A nanobody against archaeal ribosomal protein L24

The target was the archaeal 50S ribosomal protein L24, or possibly one domain of it: MVTYPDLDNTSYFTNRLLENKAGEKKGKIIMWRNKGEEIFRMILTCPECGTVNEKKQEFAKKPYRPNCDNCGAKFVIAKLKKEKPKK

The starting binder was a nanobody of 123 residues: EVKLVESGGGLVQPGGSLRLSCAASGGDSRILSDGWYRQTPGKQRDLVADISIFGRLKYGDSVKGRFTISRDNTKNTVYLQMNSLKPEDTAVYYCARRVGGYDDYMSNAYYYWGQGTQVTVSS

Folding the sequences together gives this model.
Amino acid sequence: MVTYPDLDNTSYFTNRLLENKAGEKKGKIIMWRNKGEEIFRMILTCPECGTVNEKKQEFAKKPYRPNCDNCGAKFVIAKLKKEKPKK
Amino acid sequence: EVKLVESGGGLVQPGGSLRLSCAASGGDSRILSDGWYRQTPGKQRDLVADISIFGRLKYGDSVKGRFTISRDNTKNTVYLQMNSLKPEDTAVYYCARRVGGYDDYMSNAYYYWGQGTQVTVSS
């Protein structure tokens, strides 16, 4: 059973779909930082190899670039763009 | 932009029950939680109940065991079942949706609010 963060106790939270090299959205990441900590925590399902990575990782600056520990694939957590309303 | 519409408020006797509904319309992909807050004149809005996107529940101390928050994602609606009502529960109840900022979700998180619905528990 995966332990999700208490959002009220976080200073950073995001969730994203992750694409493999073919552009397929077969992976996902939940990444957060607890209040008072500098280290990031994540649950990353690698879109390349399928491995679920539950780990801590330090990031010096944005954009944050988490990776899969099994196959070494690297990802970028880019700033979200505002979406235009649809009809 | 998110619009929230509360319903179900009214006048009820002590010991009675009410069920509040909050229908959400509009879209936002950065939803963190939905909740209910209440306010009496001259005071700030107080947390009544909150349900996170992961299903984590939080309640104000004075309502634990009496109130239940739930969410129906297929109807984009949040409910507050209020049982064993007391005169102290008299307030305007607001539905709220907390949304993350575009950068890191938390540093610029903000709320959408409904217009509020009056709940009066008369002795």

The site centered on a target strand running through Tyr12, Phe13 and Thr14, which the binder's CDR3 covered. CDR2 met a nearby target loop carrying Asp6, Leu7 and Asp8, while CDR1 and CDR3 reached another loop at Leu80. Numbering is sequential along each chain and follows no antibody scheme. All structures and outcomes here were computed, and none was confirmed by experiment.

1. The first variant put glycine in place of Ser52, a CDR2 residue that only grazed the target's Leu7. The prediction flagged little change in affinity, and the starting design remained the running best. Glycine made no stable contact, and the binder's Met106 lost its packing against target Thr10. The serine side chain apparently contributed little.

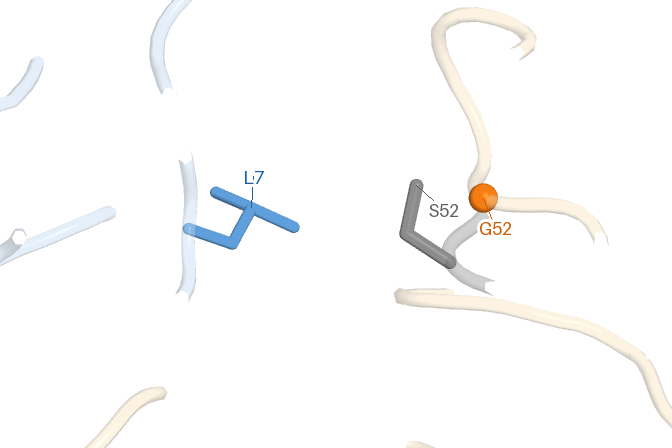
Glycine in place of Ser52 near target Leu7, with the old side chain in gray, the new residue in orange and the target in blue. Throughout, dashed lines are the polar contacts of just the one model drawn; some don't hold up in repeat predictions, and the text doesn't count them.

2. Proline in place of Lys58 changed a CDR2 residue that formed salt bridges with the target's Asp6 and Asp8. Judged against the running best, predicted binding was reduced. The variant could not be placed reliably on the target. Losing the positive charge was a likely cause, and proline may also have strained the backbone.

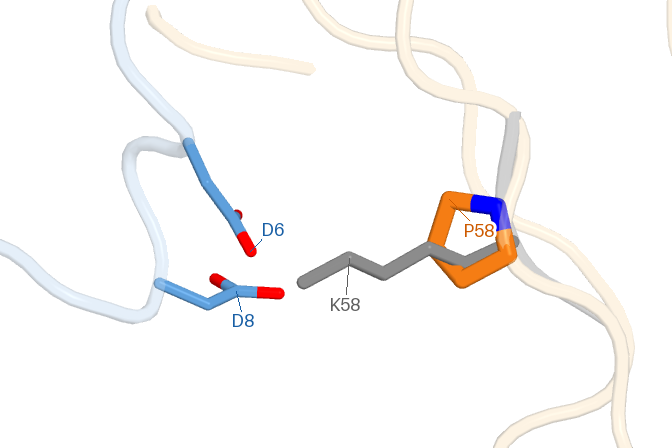
Proline in place of Lys58, laid onto the earlier design's pose, with target Asp6 and Asp8.

3. In CDR3, isoleucine went in place of Tyr105, which rested against the target's Phe13, Thr14 and Leu80. This mutation was predicted to disfavor complex formation. No dependable pose emerged, but a shorter, branched side chain plausibly could not cover the surface that the ring had spanned.

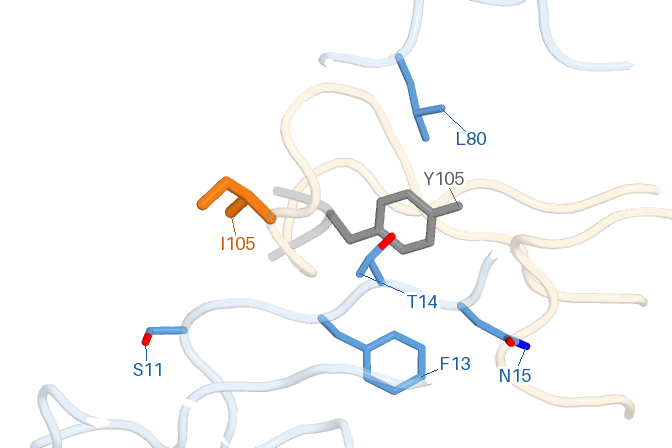
Isoleucine in place of Tyr105, with target residues including Phe13, Thr14 and Leu80.

4. Histidine in place of Lys58 again altered the binder's partner for target Asp6 and Asp8. It was a setback for modelled binding, and the pose was uncertain. Histidine is shorter than lysine and mostly uncharged at neutral pH, so the missing salt bridges could explain both this result and the one with proline.

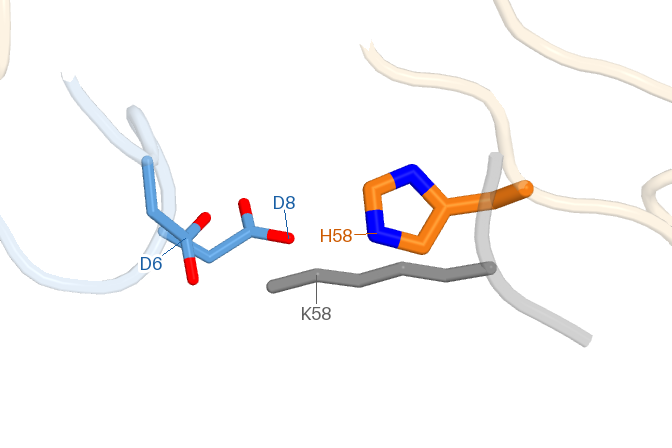
Histidine in place of Lys58, beside target Asp6 and Asp8.

5. Aspartate in place of Ser107 added a negative charge at a CDR3 position with no persistent target contact. The prediction flagged a large affinity gain, and this variant became the running best. Asp107 made no steady contact either, but the binder's Asp104 now packed against and hydrogen bonded to target Thr14 and formed a salt bridge with target Arg16. The benefit therefore seemed indirect, perhaps arising from a change in how CDR3 lay along the strand.

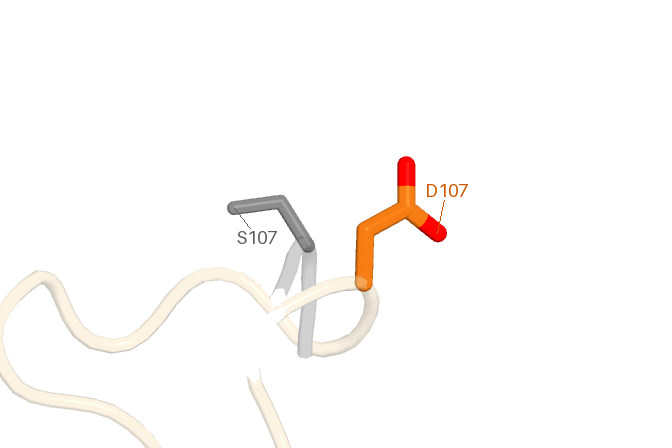
Aspartate in place of Ser107, with no target residue close enough to be drawn.

6. Tryptophan went in place of Arg56, a CDR2 residue that leaned on the target's Asp6. The effect on predicted binding was neutral, and the mutation was not kept. Tryptophan touched target Pro5 as well as Asp6, which suggested that extra packing here was worth little and that the arginine's charge was dispensable.

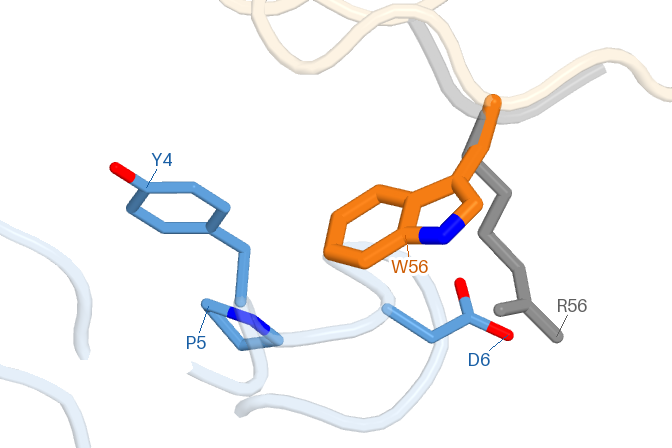
Tryptophan in place of Arg56, near target Tyr4, Pro5 and Asp6.

7. Aspartate in place of Tyr102 changed a CDR3 residue whose backbone hydrogen bonded to that of target Leu80. Complex formation was predicted to be about the same, so tyrosine stayed. Aspartate preserved the bond and packed against target Lys82, while the binder's Tyr110 reached target Pro85. A bond between backbones can survive a change of side chain, which probably explained the tolerance.

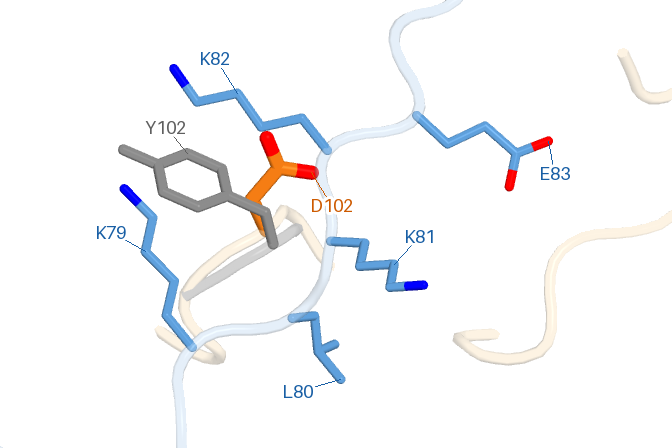
Aspartate in place of Tyr102, beside the target stretch from Lys79 to Glu83.

8. Glutamate in place of Asp103 lengthened a CDR3 residue that had a backbone hydrogen bond with target Lys62. This was a large setback for predicted binding, and no reliable pose remained. The charge was unchanged, and the earlier contact did not explain why one extra methylene group cost so much.

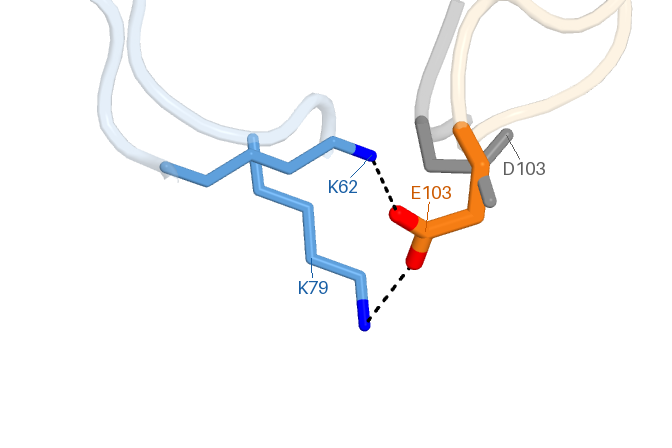
Glutamate in place of Asp103, with target Lys62 and Lys79.

9. Isoleucine went in place of Asp104 in CDR3. The aspartate had packed against the target's Tyr12 and Thr14, paired backbones with Phe13, hydrogen bonded to Thr14 and formed a salt bridge with Arg16. The prediction flagged a large affinity loss and left the binder's placement uncertain. A hydrocarbon side chain can supply neither a hydrogen bond nor a salt bridge, which was the likely reason.

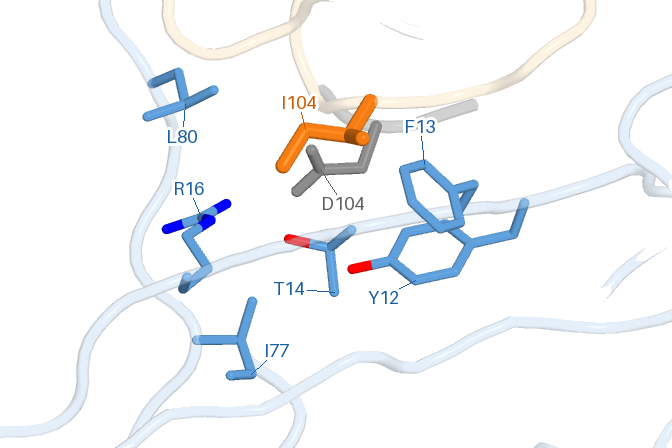
Isoleucine in place of Asp104, with target residues including Tyr12, Phe13, Thr14 and Arg16.

10. Leucine went in place of Met106, a CDR3 residue that touched the target's Leu7 and Thr10 through Phe13 and shared a backbone hydrogen bond with Ser11. Against the running best, computed binding fell sharply. There was no trustworthy pose to inspect. Since both side chains are hydrophobic, leucine's particular branched shape may have fitted this spot poorly.

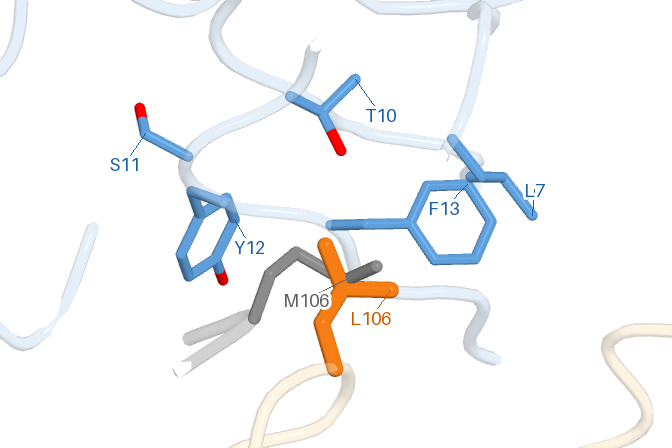
Leucine in place of Met106, with target Leu7 and Thr10 through Phe13.

11. Lysine in place of Gly101 added a long, charged side chain at a CDR3 position with no lasting target contact. It was predicted to disfavor complex formation strongly, and the pose was unresolved. The contacts offered no explanation, although the loop may have needed glycine's flexibility, or the charge may have been unwelcome near the target's lysine-rich tail.

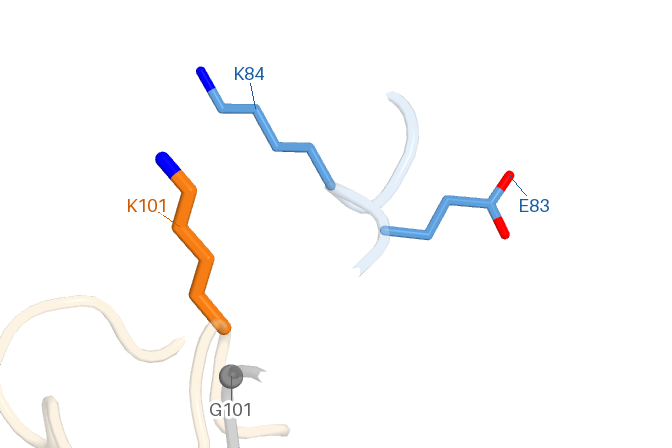
Lysine in place of Gly101, near target Glu83 and Lys84.

12. Glutamine in place of Met106 put a polar amide where the binder had touched target Leu7 and Thr10 through Phe13. This was a setback for predicted binding. The pose shifted, taking Gln106 to target Leu80 and bringing CDR1 against target Asn15 and Leu17. The binder's Leu32, Arg98 and Tyr102 lost their respective links to target Leu7, Asp8 and Leu80. The amide probably suited the original, largely nonpolar patch poorly.

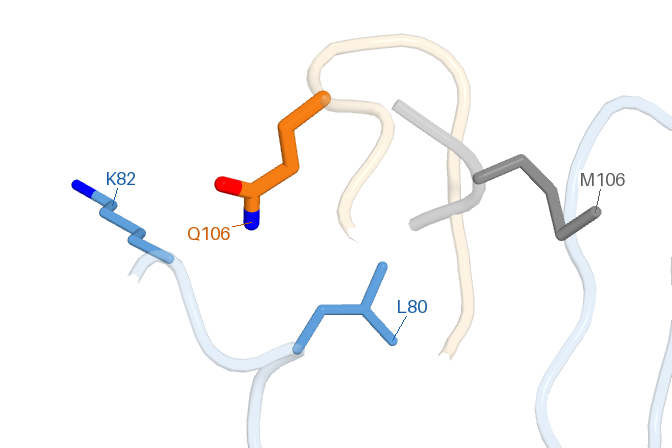
Glutamine in place of Met106, with the old binder laid onto the new pose, near target Leu80 and Lys82.

13. In CDR1, lysine went in place of Arg30, which lay against target Leu80. Predicted affinity hardly moved, and arginine was retained. Lysine only brushed the target's Phe13, Thr14 and Leu80, suggesting that close packing at this position was not essential.

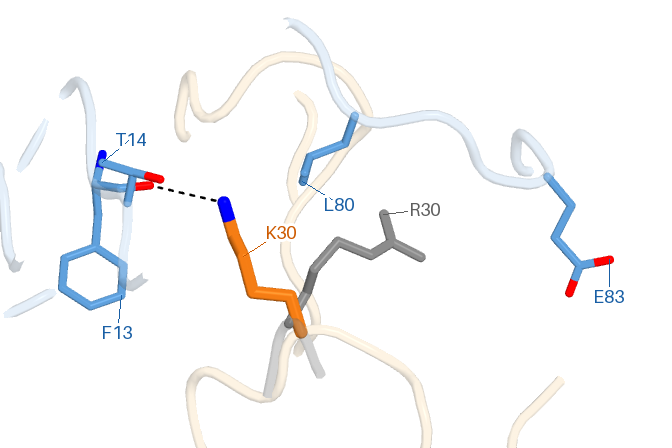
Lysine in place of Arg30, with target Phe13, Thr14, Leu80 and Glu83.

14. Leucine in place of Gly100 gave a side chain to a CDR3 position that had no consistent target contact. Predicted binding improved, and the mutation joined Asp107 in the running best. Leu100 packed against target Phe13, as did the binder's Asp104. Covering more of that ring apparently outweighed two losses, the salt bridge from Lys58 to target Asp6 and the backbone bond from Tyr102 to target Leu80.

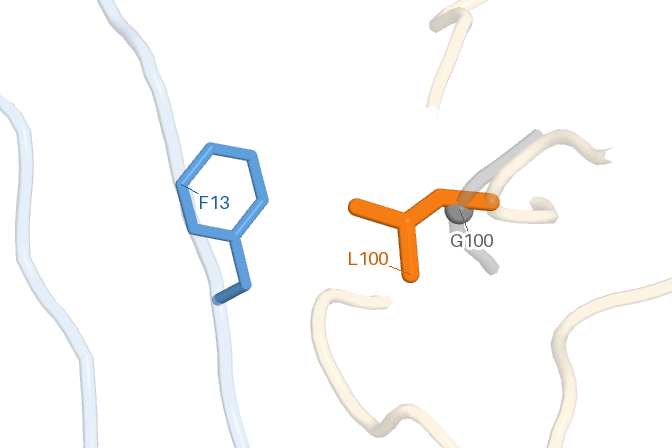
Leucine in place of Gly100, beside target Phe13.

15. Histidine in place of Arg56 revisited the CDR2 residue resting on target Asp6. It was expected to leave complex formation essentially unaffected and was not carried forward. Histidine made no stable contact. With more packing from tryptophan and less from histidine faring alike, this position seemed peripheral.

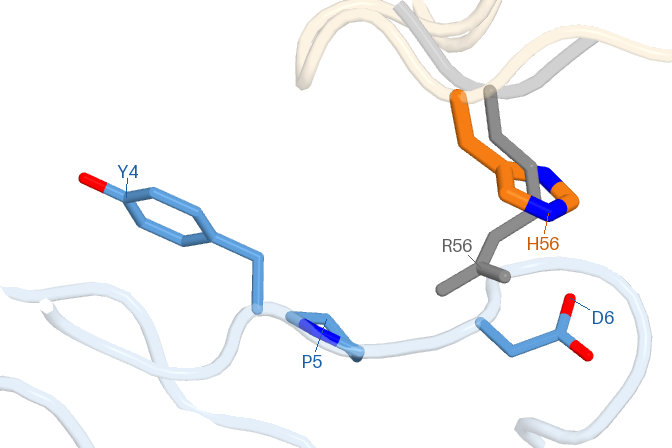
Histidine in place of Arg56, near target Tyr4, Pro5 and Asp6.

16. Proline went in place of the binder's Met106, which at this stage touched target Leu7 and Thr10 through Tyr12 and kept its backbone bond with Ser11. This improved modelled binding and gave a new running best. Proline gave up that bond but packed against the target's Thr10, Tyr12 and Phe13. Elsewhere in the binder, Lys58 regained its salt bridge with target Asp6 and Asp107 formed one with target Lys35, while Tyr105 lost packing against target Lys62 and a hydrogen bond to target Tyr64. The compact ring may have held CDR3 in a favorable shape that leucine and glutamine did not support.

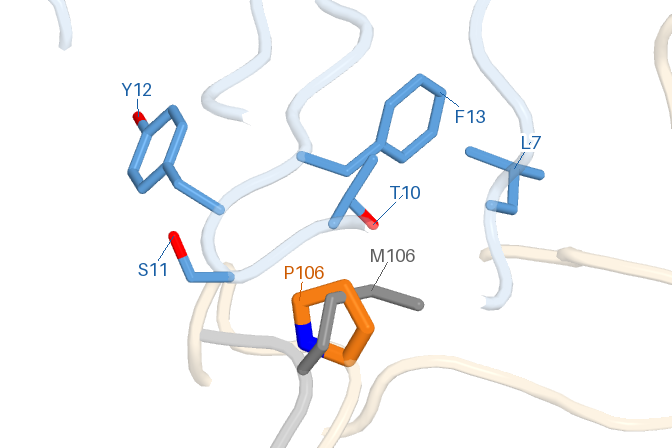
Proline in place of Met106, with target Leu7 and Thr10 through Phe13.

17. Isoleucine in place of Lys58 put a nonpolar side chain where the binder had paired with target Asp6 and Asp8. The prediction flagged an affinity loss. Isoleucine scarcely reached Asp8, and a new salt bridge from the binder's Arg56 to Asp6 did not make up the difference. Like proline and histidine, it pointed to a need for positive charge at position 58.

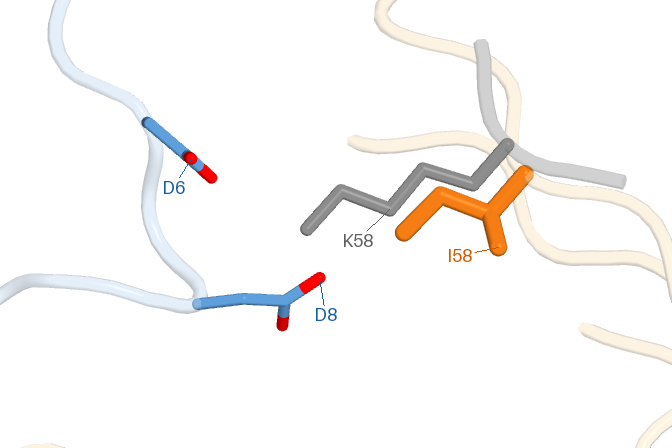
Isoleucine in place of Lys58, beside target Asp6 and Asp8.

18. Tryptophan in place of Ile53 enlarged a CDR2 side chain that sat against the target's Leu7 and Phe13. Relative to the running best, predicted binding was greatly reduced. Tryptophan lay against target Asn15 and Ile30 instead, and the binder's Tyr102 picked up a contact with target Glu83. The indole was probably too bulky for the space that isoleucine had filled.

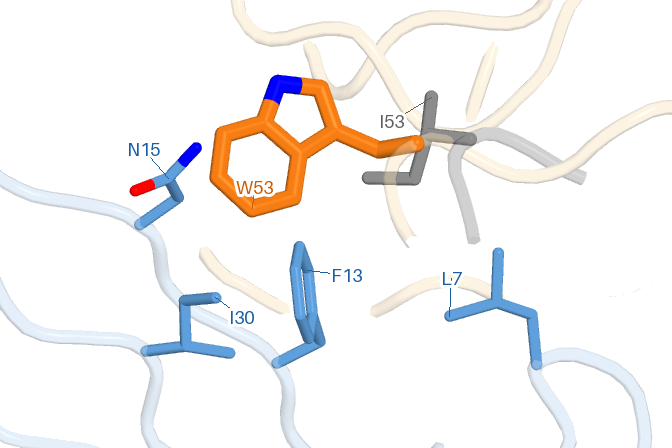
Tryptophan in place of Ile53, with target Leu7, Phe13, Asn15 and Ile30.

The best design overall carried leucine in place of Gly100, proline in place of Met106 and aspartate in place of Ser107. It was predicted to bind far better than the start, with a confidently modelled interface.

Its sequence was: EVKLVESGGGLVQPGGSLRLSCAASGGDSRILSDGWYRQTPGKQRDLVADISIFGRLKYGDSVKGRFTISRDNTKNTVYLQMNSLKPEDTAVYYCARRVLGYDDYPDNAYYYWGQGTQVTVSS

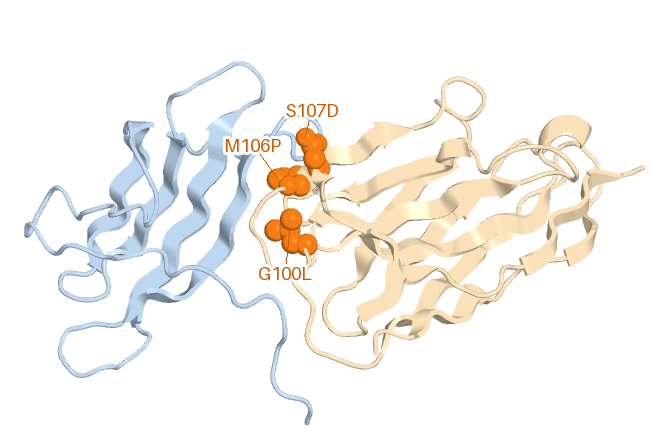
The whole final complex, with the target in pale blue, the binder in pale orange and the side chains that differ from the start as orange spheres.

The predictions favored a binder that covered the target's Phe13 and Leu7 with hydrophobic side chains of the right size. The binder's Leu32, Ile53 and Phe54 touched both, and Leu100 and Pro106 added cover on Phe13, although Leu32 and Phe54 were never varied. Beside this patch, tyrosine was preferred to isoleucine at binder position 105, where it ended up against target Tyr12 and hydrogen bonded to target Lys62.

Around that core, the predictions favored complementary charges. The binder's Lys58 met target Asp6 and Asp8, supported at Asp8 by the unvaried Arg98. Its Asp104 bonded to the central strand and to target Arg16, and its Asp107, which at first seemed to help indirectly, finally paired with target Lys35.

Binder positions 30, 52, 56 and 102 tolerated the mutations tried without benefiting. The changes to avoid, by these predictions, were removing the charge at 58 or 104, adding a bulky ring at 53 and putting lysine at 101 or glutamine at 106. Even the conservative-looking glutamate at 103 and leucine at 106 were strongly disfavored, suggesting that this stretch of CDR3 had to match the target in shape as well as chemistry.